The target was the ABM domain-containing protein from Listeria grayi.

Target sequence: MRTIKLKNKTASYKLETDDSTVYRINAGTADQSFNCIDREGVLPDVQSFAVLNYIYVAVGQEAAFEKRFLGRSRRLSENKGFLAIRVLRPEQSRHYIIITWWEEEADFHAWQASTSYQKTHQKRATDKGLDHQNQVVDRTKSYHLGFQSKGGM

Starting binder sequence: MPDEELERILQQLENLYEMVSDEGDRKVIKEAMRKFEEAMKTGEDTDEIIREFYQVYQHFQSKFEDQLMQ

Computed backbone of the complex, before any changes:
């Protein structure tokens, strides 16, 4: 089991993992357990920047969400400074967590800005796409957090 | 309850603003924050303000989710 400390201005989290399937996150009050269902890259053992994307998945929509995410293009590794991604299925909660690690915070922001510019000028073909997404993911209960990440401390 | 929710909403926007680096996107988030702060001062009809928040917030969460699918 490895322990990774995640810190930002307002929070200090602890991630424990066997770097395979078992992930536990302590966010101050209670441990939440997860199973890793997909991964790319090597977990960093030096200081890096981690982004935890908490995605609230509606009851009964787990298979639909997982199918969509596991079918992704897998192009994140083409970005400067990308280190790893882990897709975490919750054992108790409704939040899947997708964690990305970057060499530096600036690398995350550069990726976000480049992709954001391209996507900002695209429109969805129909409102049906938005309605379908709202049936699977509740974005009003979803969020993401950035942390300085330090393993082995 | 509604006052606690409005404070949470503003905190969610502040957190989102810290995570986003695109200047145009930051302006959109900052304008939403300004509107919520003004509404909190006036105590006005919160339904439209909450709905506008969730439109802005969901837009950026969807955009980030789509980025992860790359």
């Amino acid at each position: 089991m490895r322990t990774i400390k995640l810190k930002n201005k307002t929070a200090s989290y602890k991630l424990e993992t066997d770097d395979s399937t078992v992930y536990r996150i302590n966010a101050g009050t209670a441990d939440q357990s997860f199973n890793c269902i997909d991964r790319e890259g090597v977990l960093p053992d030096v200081q890096s920047f981690a982004v935890l994307n908490y995605i609230y998945v509606a009851v009964g929509q787990e298979a639909a969400f997982e199918k969509r995410f596991l079918g992704r293009s897998r192009r994140l590794s083409e970005n400067k400074g990308f280190l790893a991604i882990r897709v975490l299925r919750p054992e108790q909660s409704r939040h899947y967590i997708i964690i990305t690690w970057w060499e530096e915070e600036a690398d995350f922001h550069a990726w976000q800005a480049s992709t954001s510019y391209q996507k900002t000028h695209q429109k969805r073909a129909t409102d049906k796409g938005l309605d379908h997404q709202n049936q699977v993911v509740d974005r009003t209960k979803s969020y993401h957090l950035g942390f300085q990440s330090k393993g082995g401390m | 309850m509604p006052d606690e929710e409005l404070e949470r909403i503003l905190q969610q926007l502040e957190n989102l603003y810290e995570m986003v680096s695109d200047e145009g996107d930051r302006k959109v988030i900052k304008e939403a924050m300004r509107k919520f702060e003004e509404a909190m001062k006036t105590g006005e009809d919160t339904d439209e303000i909450i709905r506008e928040f969730y439109q802005v917030y969901q837009h950026f969460q969807s955009k980030f989710e789509d980025q992860l699918m790359q």

All structures and changes in binding were predicted by computation, and none was confirmed by measurement.

With S62→K in place in helix 3 of the binder, predicted binding rose above that of the starting design. The serine had hydrogen-bonded to target R124 and rested against target R139, and the lysine kept only the R139 contact. Elsewhere, binder F64 left target V51, while binder S21, E65 and Q67 gained contacts with target Q112, V137 and Y117, respectively, so the benefit may have been indirect. This variant became the template, the best design so far, on which further replacements were made.

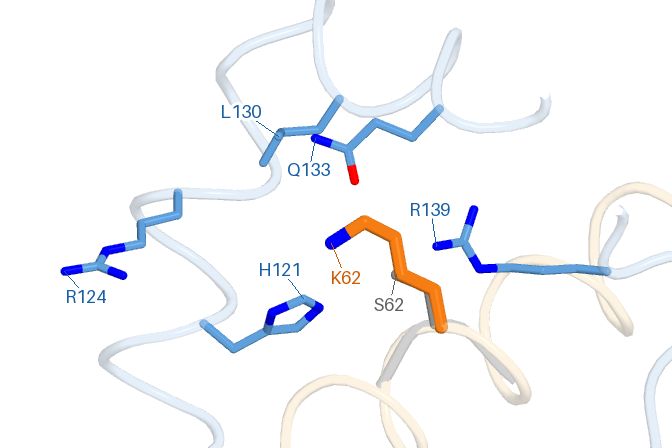
S62→K, with the old side chain in gray, the new one in orange, and target residues including R124 and R139 in blue. Dashes in these pictures mark polar contacts in a single prediction; a bond that most other predictions lack is treated as absent in the text.

The Q58→Y variant was predicted to bind the target worse than the template. In helix 3, the glutamine had lain against target loop residues R139 and T140. The tyrosine kept R139 but exchanged T140 for N134, suggesting that the bulky ring fitted this loop less well than a slim, flexible amide. Q58 was retained.

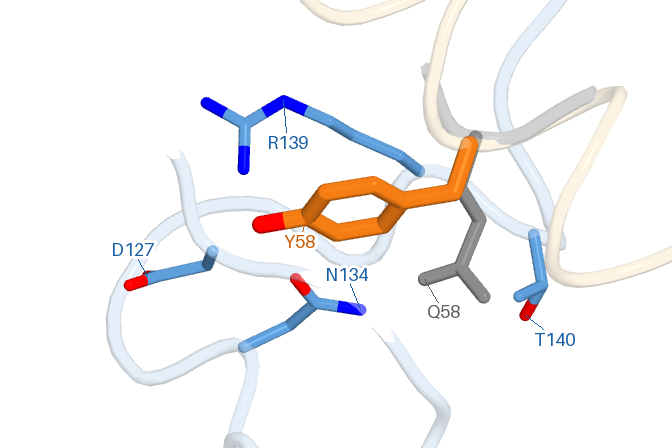
Q58→Y beside target D127, N134, R139 and T140.

When Q11→E was compared with the template, the computed outcome was flat for binding. Neither side chain at this helix 1 position made a lasting contact with the target, which probably explains why the added charge mattered little. Binder N15 gained a hydrogen bond to the backbone of target H144, and binder E65 lost touch with target V137. The template stayed as it was.

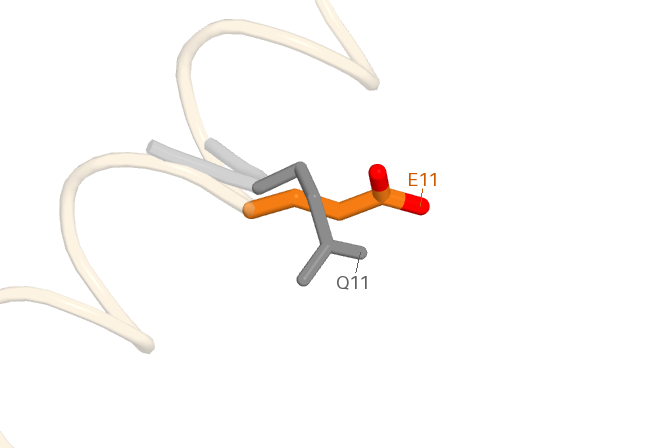
Q11→E, with no target residue near enough to be drawn.

In the F64→K variant, the modelled association with the target was about as strong as in the template. The helix 3 phenylalanine had touched target Q112 and H144, whereas the lysine touched target N53 and H144 and hydrogen-bonded to the backbone of Y143. That new bond may have offset the loss of the ring and of the contacts from binder Q61 to target H144 and binder Q67 to target Y117. The replacement was not adopted.

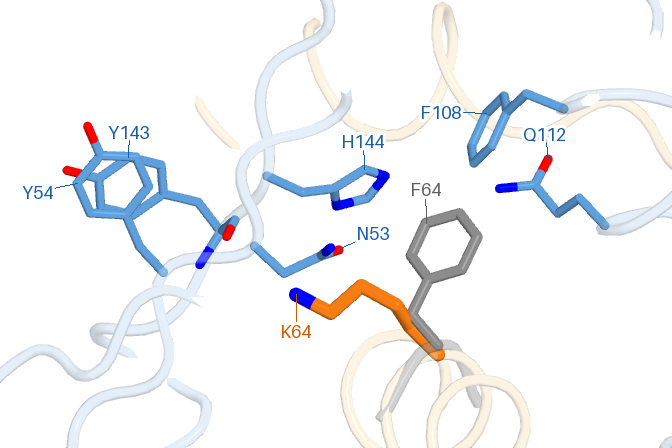
F64→K among target residues including N53, Q112, Y143 and H144.

With L68→D in place, predicted binding fell sharply. Near the end of helix 3, the leucine had nestled among target N53, F69, I98 and W111. The aspartate variant could not be placed reliably on the target, so its contacts were unknown. A likely cause was the cost of taking a charged group out of water and into a largely hydrophobic pocket. The template kept L68.

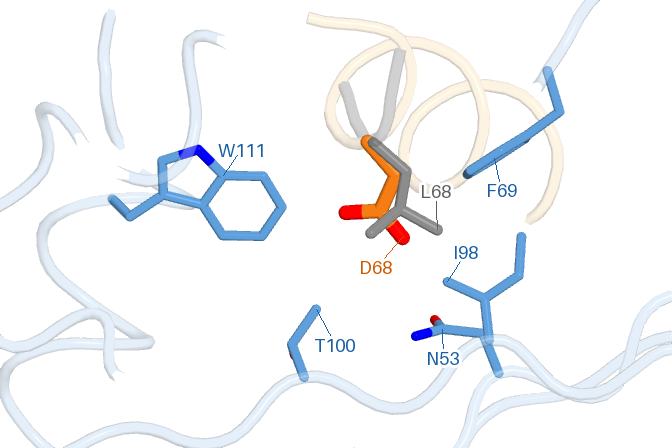
L68→D laid onto the earlier design's pose, with target N53, F69, I98, T100 and W111.

The D66→Y variant was expected to bind about as well as the template. The aspartate in helix 3 had no persistent target partner in that design, and the tyrosine only grazed target Y117. A large aromatic group apparently offered little with so little surface to lie against, and it was not carried forward.

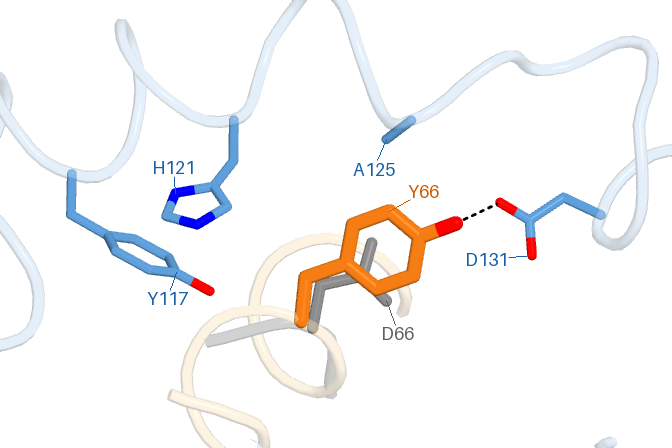
D66→Y with target Y117, H121, A125 and D131.

Set against the template, L68→V gave a strongly negative computed outcome for binding. No dependable bound arrangement emerged to compare with the leucine's contacts at target N53, F69, I98 and W111. Valine is hydrophobic too, but shorter and branched next to the backbone, which also suits helices less well. Together with the aspartate result, this suggested that the pocket needed reach and shape as well as a nonpolar side chain. L68 again stayed.

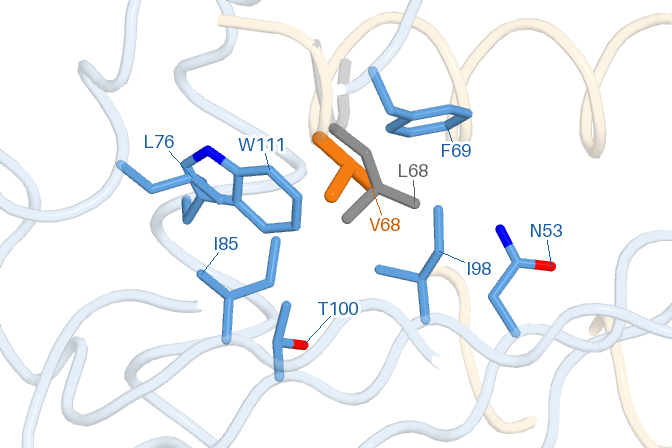
L68→V amid target residues including N53, F69, I98 and W111.

In the M19→I/Q61→H/M69→F/Q70→E variant, the predicted hold on the target was far weaker than in the template. Binder M19, in helix 1, had lain against target V51, F108, H144 and G146, and binder Q61 had hydrogen-bonded to H144. At the binder's tail, M69 had touched target R68 and F69, while the backbones of M69 and Q70 paired with the target loop from S73 to R75. The variant's position on the target was uncertain, and no single replacement could be blamed. All were discarded.

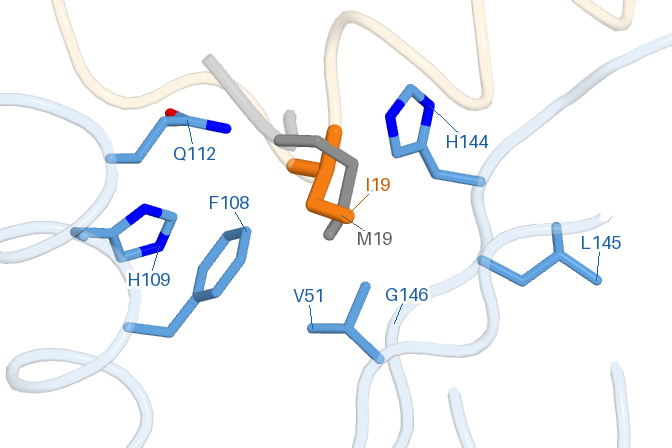
M19→I near target residues including V51, F108, H144 and G146.

With M19→V/Y57→F/K63→R/E65→D in place, computed binding dropped steeply, and the model yielded no trustworthy complex. Valine shortened the side chain that had reached target V51 and F108. In helix 3, phenylalanine lacked the hydroxyl with which Y57 could bond to the backbone of target S142, and aspartate shortened the acid that had formed a salt bridge with target R139. Binder K63 had only brushed target Y117 and H121. Any of these changes could have contributed, and none was kept.

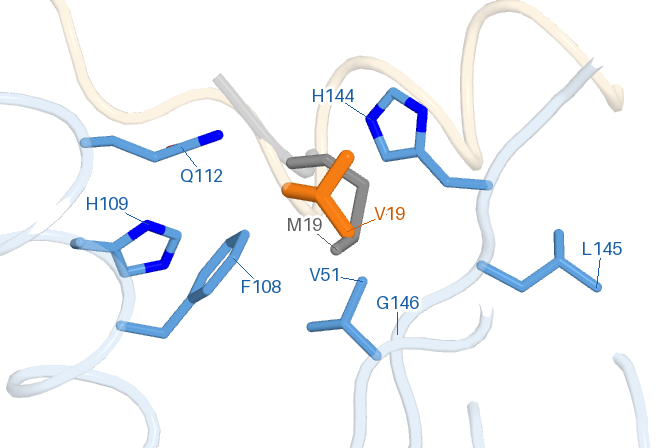
M19→V with target residues including V51, F108, Q112 and H144.

The N15→M variant bound the target about as well as the template in the prediction. Both side chains at this helix 1 position merely skimmed target L145, so the more hydrophobic methionine seemed to bury little extra surface. Binder Q67 shifted from target Y117 to T115. The template was unchanged.

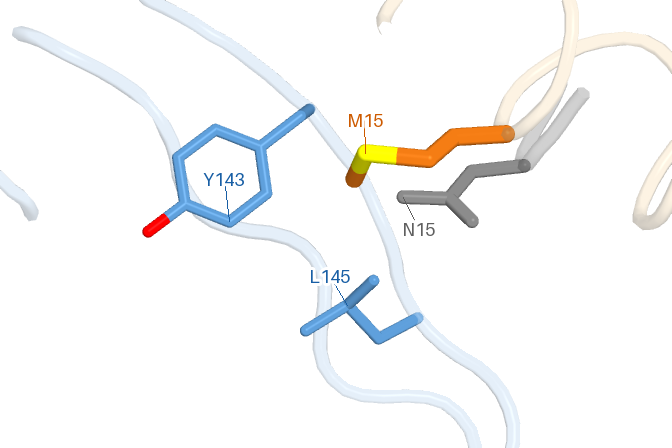
N15→M beside target Y143 and L145.

For Q61→N against the template, the computed outcome was strongly positive for binding. The helix 3 glutamine had rested on target R139 and S142 and hydrogen-bonded to H144. Asparagine preserved all of this and added hydrogen bonds to the backbone of R139 and S142. Being shorter by a methylene group, it probably held its amide where the target loop could meet it. Binder S21 and Y57 also gained packing against target Q112 and T140, respectively, and binder Q67 bonded to target T115. This variant became the template.

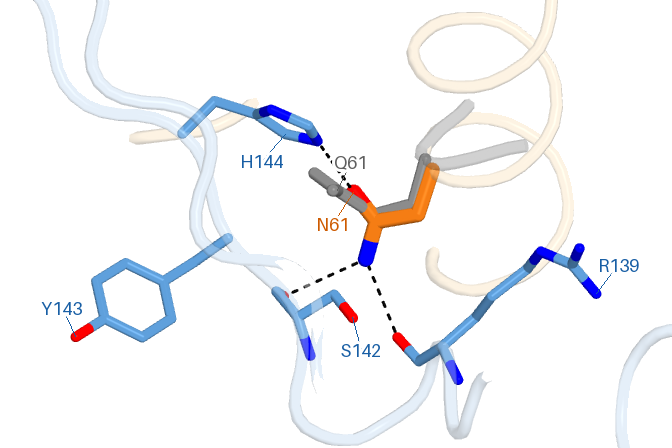
Q61→N with target R139, S142, Y143 and H144.

In the Q11→E/M19→L/M40→K/Q67→A variant, the predicted association was stronger than in the template. Like the methionine, binder L19 touched target V51, F108, H144 and L145, but it traded G146 for F49 and added a hydrogen bond from its backbone to target H109. Along helix 1, binder Q12, N15 and L16 settled against target Y143, L145 and H144, respectively. Binder A67 still touched target W111 and T115, without the glutamine's hydrogen bonds, while binder positions 11 and 40 made no lasting contact before or after. Closer seating of helix 1 was a plausible explanation, although no replacement could be credited alone. The whole set entered the template.

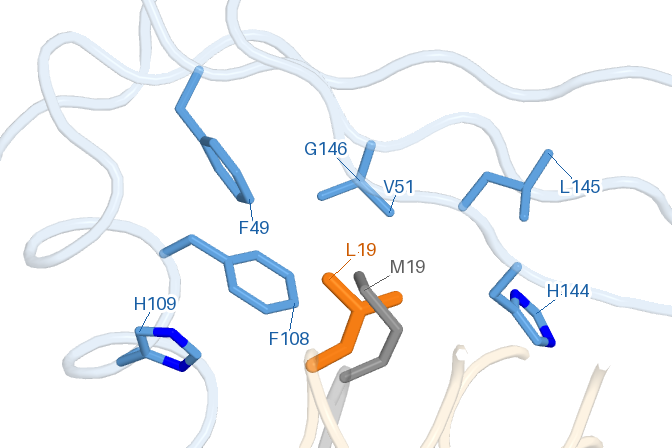
M19→L among target residues including F49, V51, F108, H144 and L145.

With E18→A/L19→M/F64→W/L68→I in place, expected binding fell a long way. Binder position 18 made only glancing contact either way. The restored methionine lost target F49 and the backbone bond to target H109, and the packing by binder Q12, N15 and L16 disappeared. Binder I68 kept the leucine's partners, and binder W64 reached beyond target H144 to V51, N53, F108, W111 and Q112. Those extra contacts did not rescue the variant. The large ring might have crowded helix 1, but its effect could not be separated from the others. The template was retained.

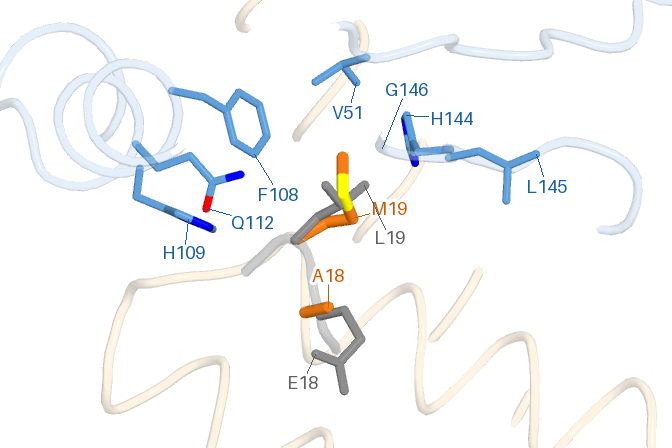
L19→M and E18→A with target residues including V51, F108, H109 and H144.

The R8→Y/L19→R/Q55→E/F64→E variant was predicted to bind far worse than the template, and no credible placement on the target was found. Binder R8 had hydrogen-bonded to the backbone of target T140, binder F64 had leaned on target H144, and binder Q55 had lacked a regular partner. Putting arginine where L19 had met the nonpolar target residues F49, V51 and F108 was a likely penalty, though it was not tested alone. None of these replacements was taken forward.

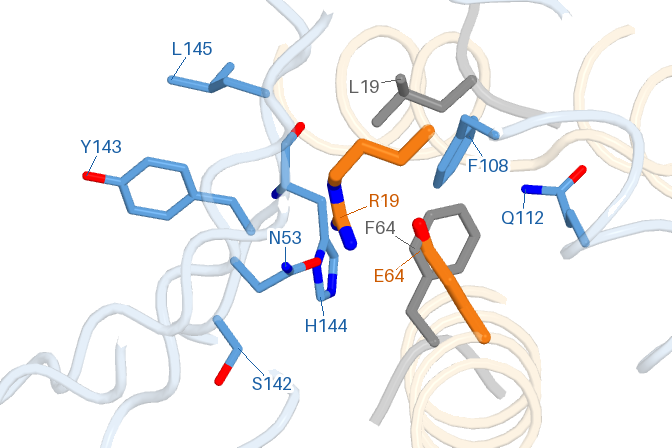
L19→R and F64→E laid onto the earlier design's pose, with target residues including N53, F108, Q112 and H144.

Compared with the template, M69→L came out flat for computed binding. At the end of helix 3, both residues lay against target R68, F69 and R72 and made a backbone-to-backbone hydrogen bond with target S73. Binder E65 gained a contact with target F69 without evident benefit. Leucine appeared to be an adequate substitute of similar size, but the template kept methionine.

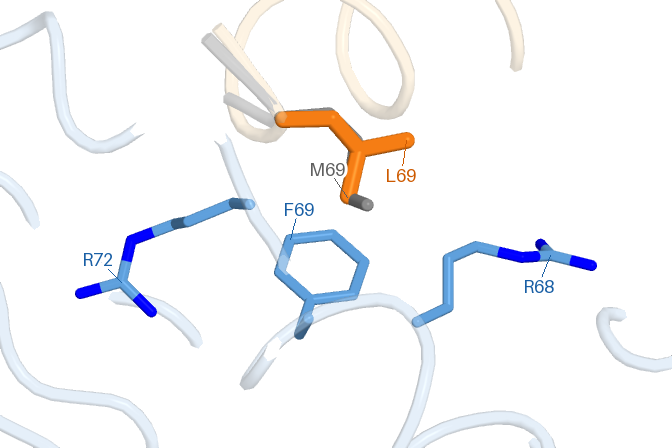
M69→L beside target R68, F69 and R72.

In the S21→P variant, the modelled grip on the target was much weaker than in the template. Sitting in a binder loop, the serine had touched target H109 and hydrogen-bonded to target Q112 through both backbone and side chain. Proline touched both residues but made neither bond, consistent with its lack of a backbone NH and a hydroxyl. Those losses, perhaps with a stiffened loop, probably explained the drop, and binder N61 also lost its packing against target S142. S21 was kept.

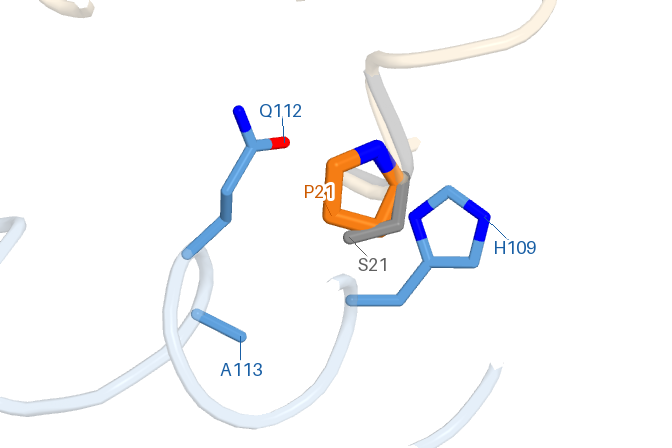
S21→P with target H109, Q112 and A113.

The best design overall carried Q11→E/M19→L/M40→K/Q61→N/S62→K/Q67→A. It was predicted to bind far better than the starting design, and its interface was modelled with confidence.

Final binder sequence: MPDEELERILEQLENLYELVSDEGDRKVIKEAMRKFEEAKKTGEDTDEIIREFYQVYQHFNKKFEDALMQ

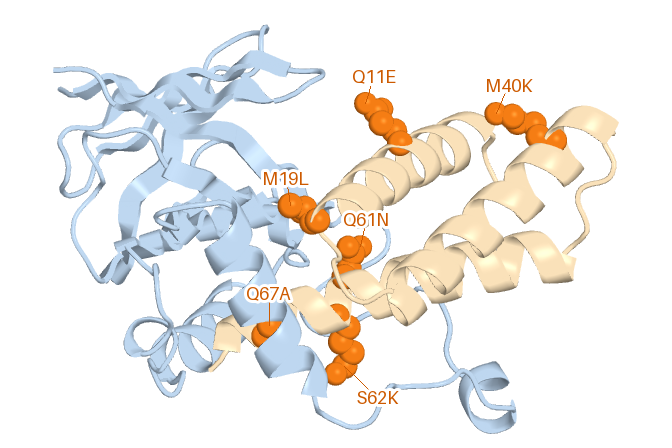
The whole final complex, with the target in pale blue, the binder in pale orange, and side chains that differ from the start as orange spheres.

For this target, the predictions favored well-fitted hydrophobic anchors supported by precisely placed hydrogen bonds. Binder position 68 called for leucine against target N53, F69 and I98. Leucine at binder position 19 suited the patch around target F49, V51 and F108, although that evidence came only from combined replacements. Among polar residues, the predictions favored a short amide at binder position 61, bonding to the backbone of target R139 and S142, and serine at binder position 21, bonding to target Q112. The best design also retained Y57, Q58 and E65 along the target loop from R139 to S142, and backbone pairing between its tail and target S73 to R75.

Binder positions 11, 15, 64, 66 and 69 each tolerated the single replacement tried. The predictions argued against aspartate or valine at 68, proline at 21 and tyrosine at 58 and, less certainly because other replacements came with them, against charged or beta-branched side chains at 19.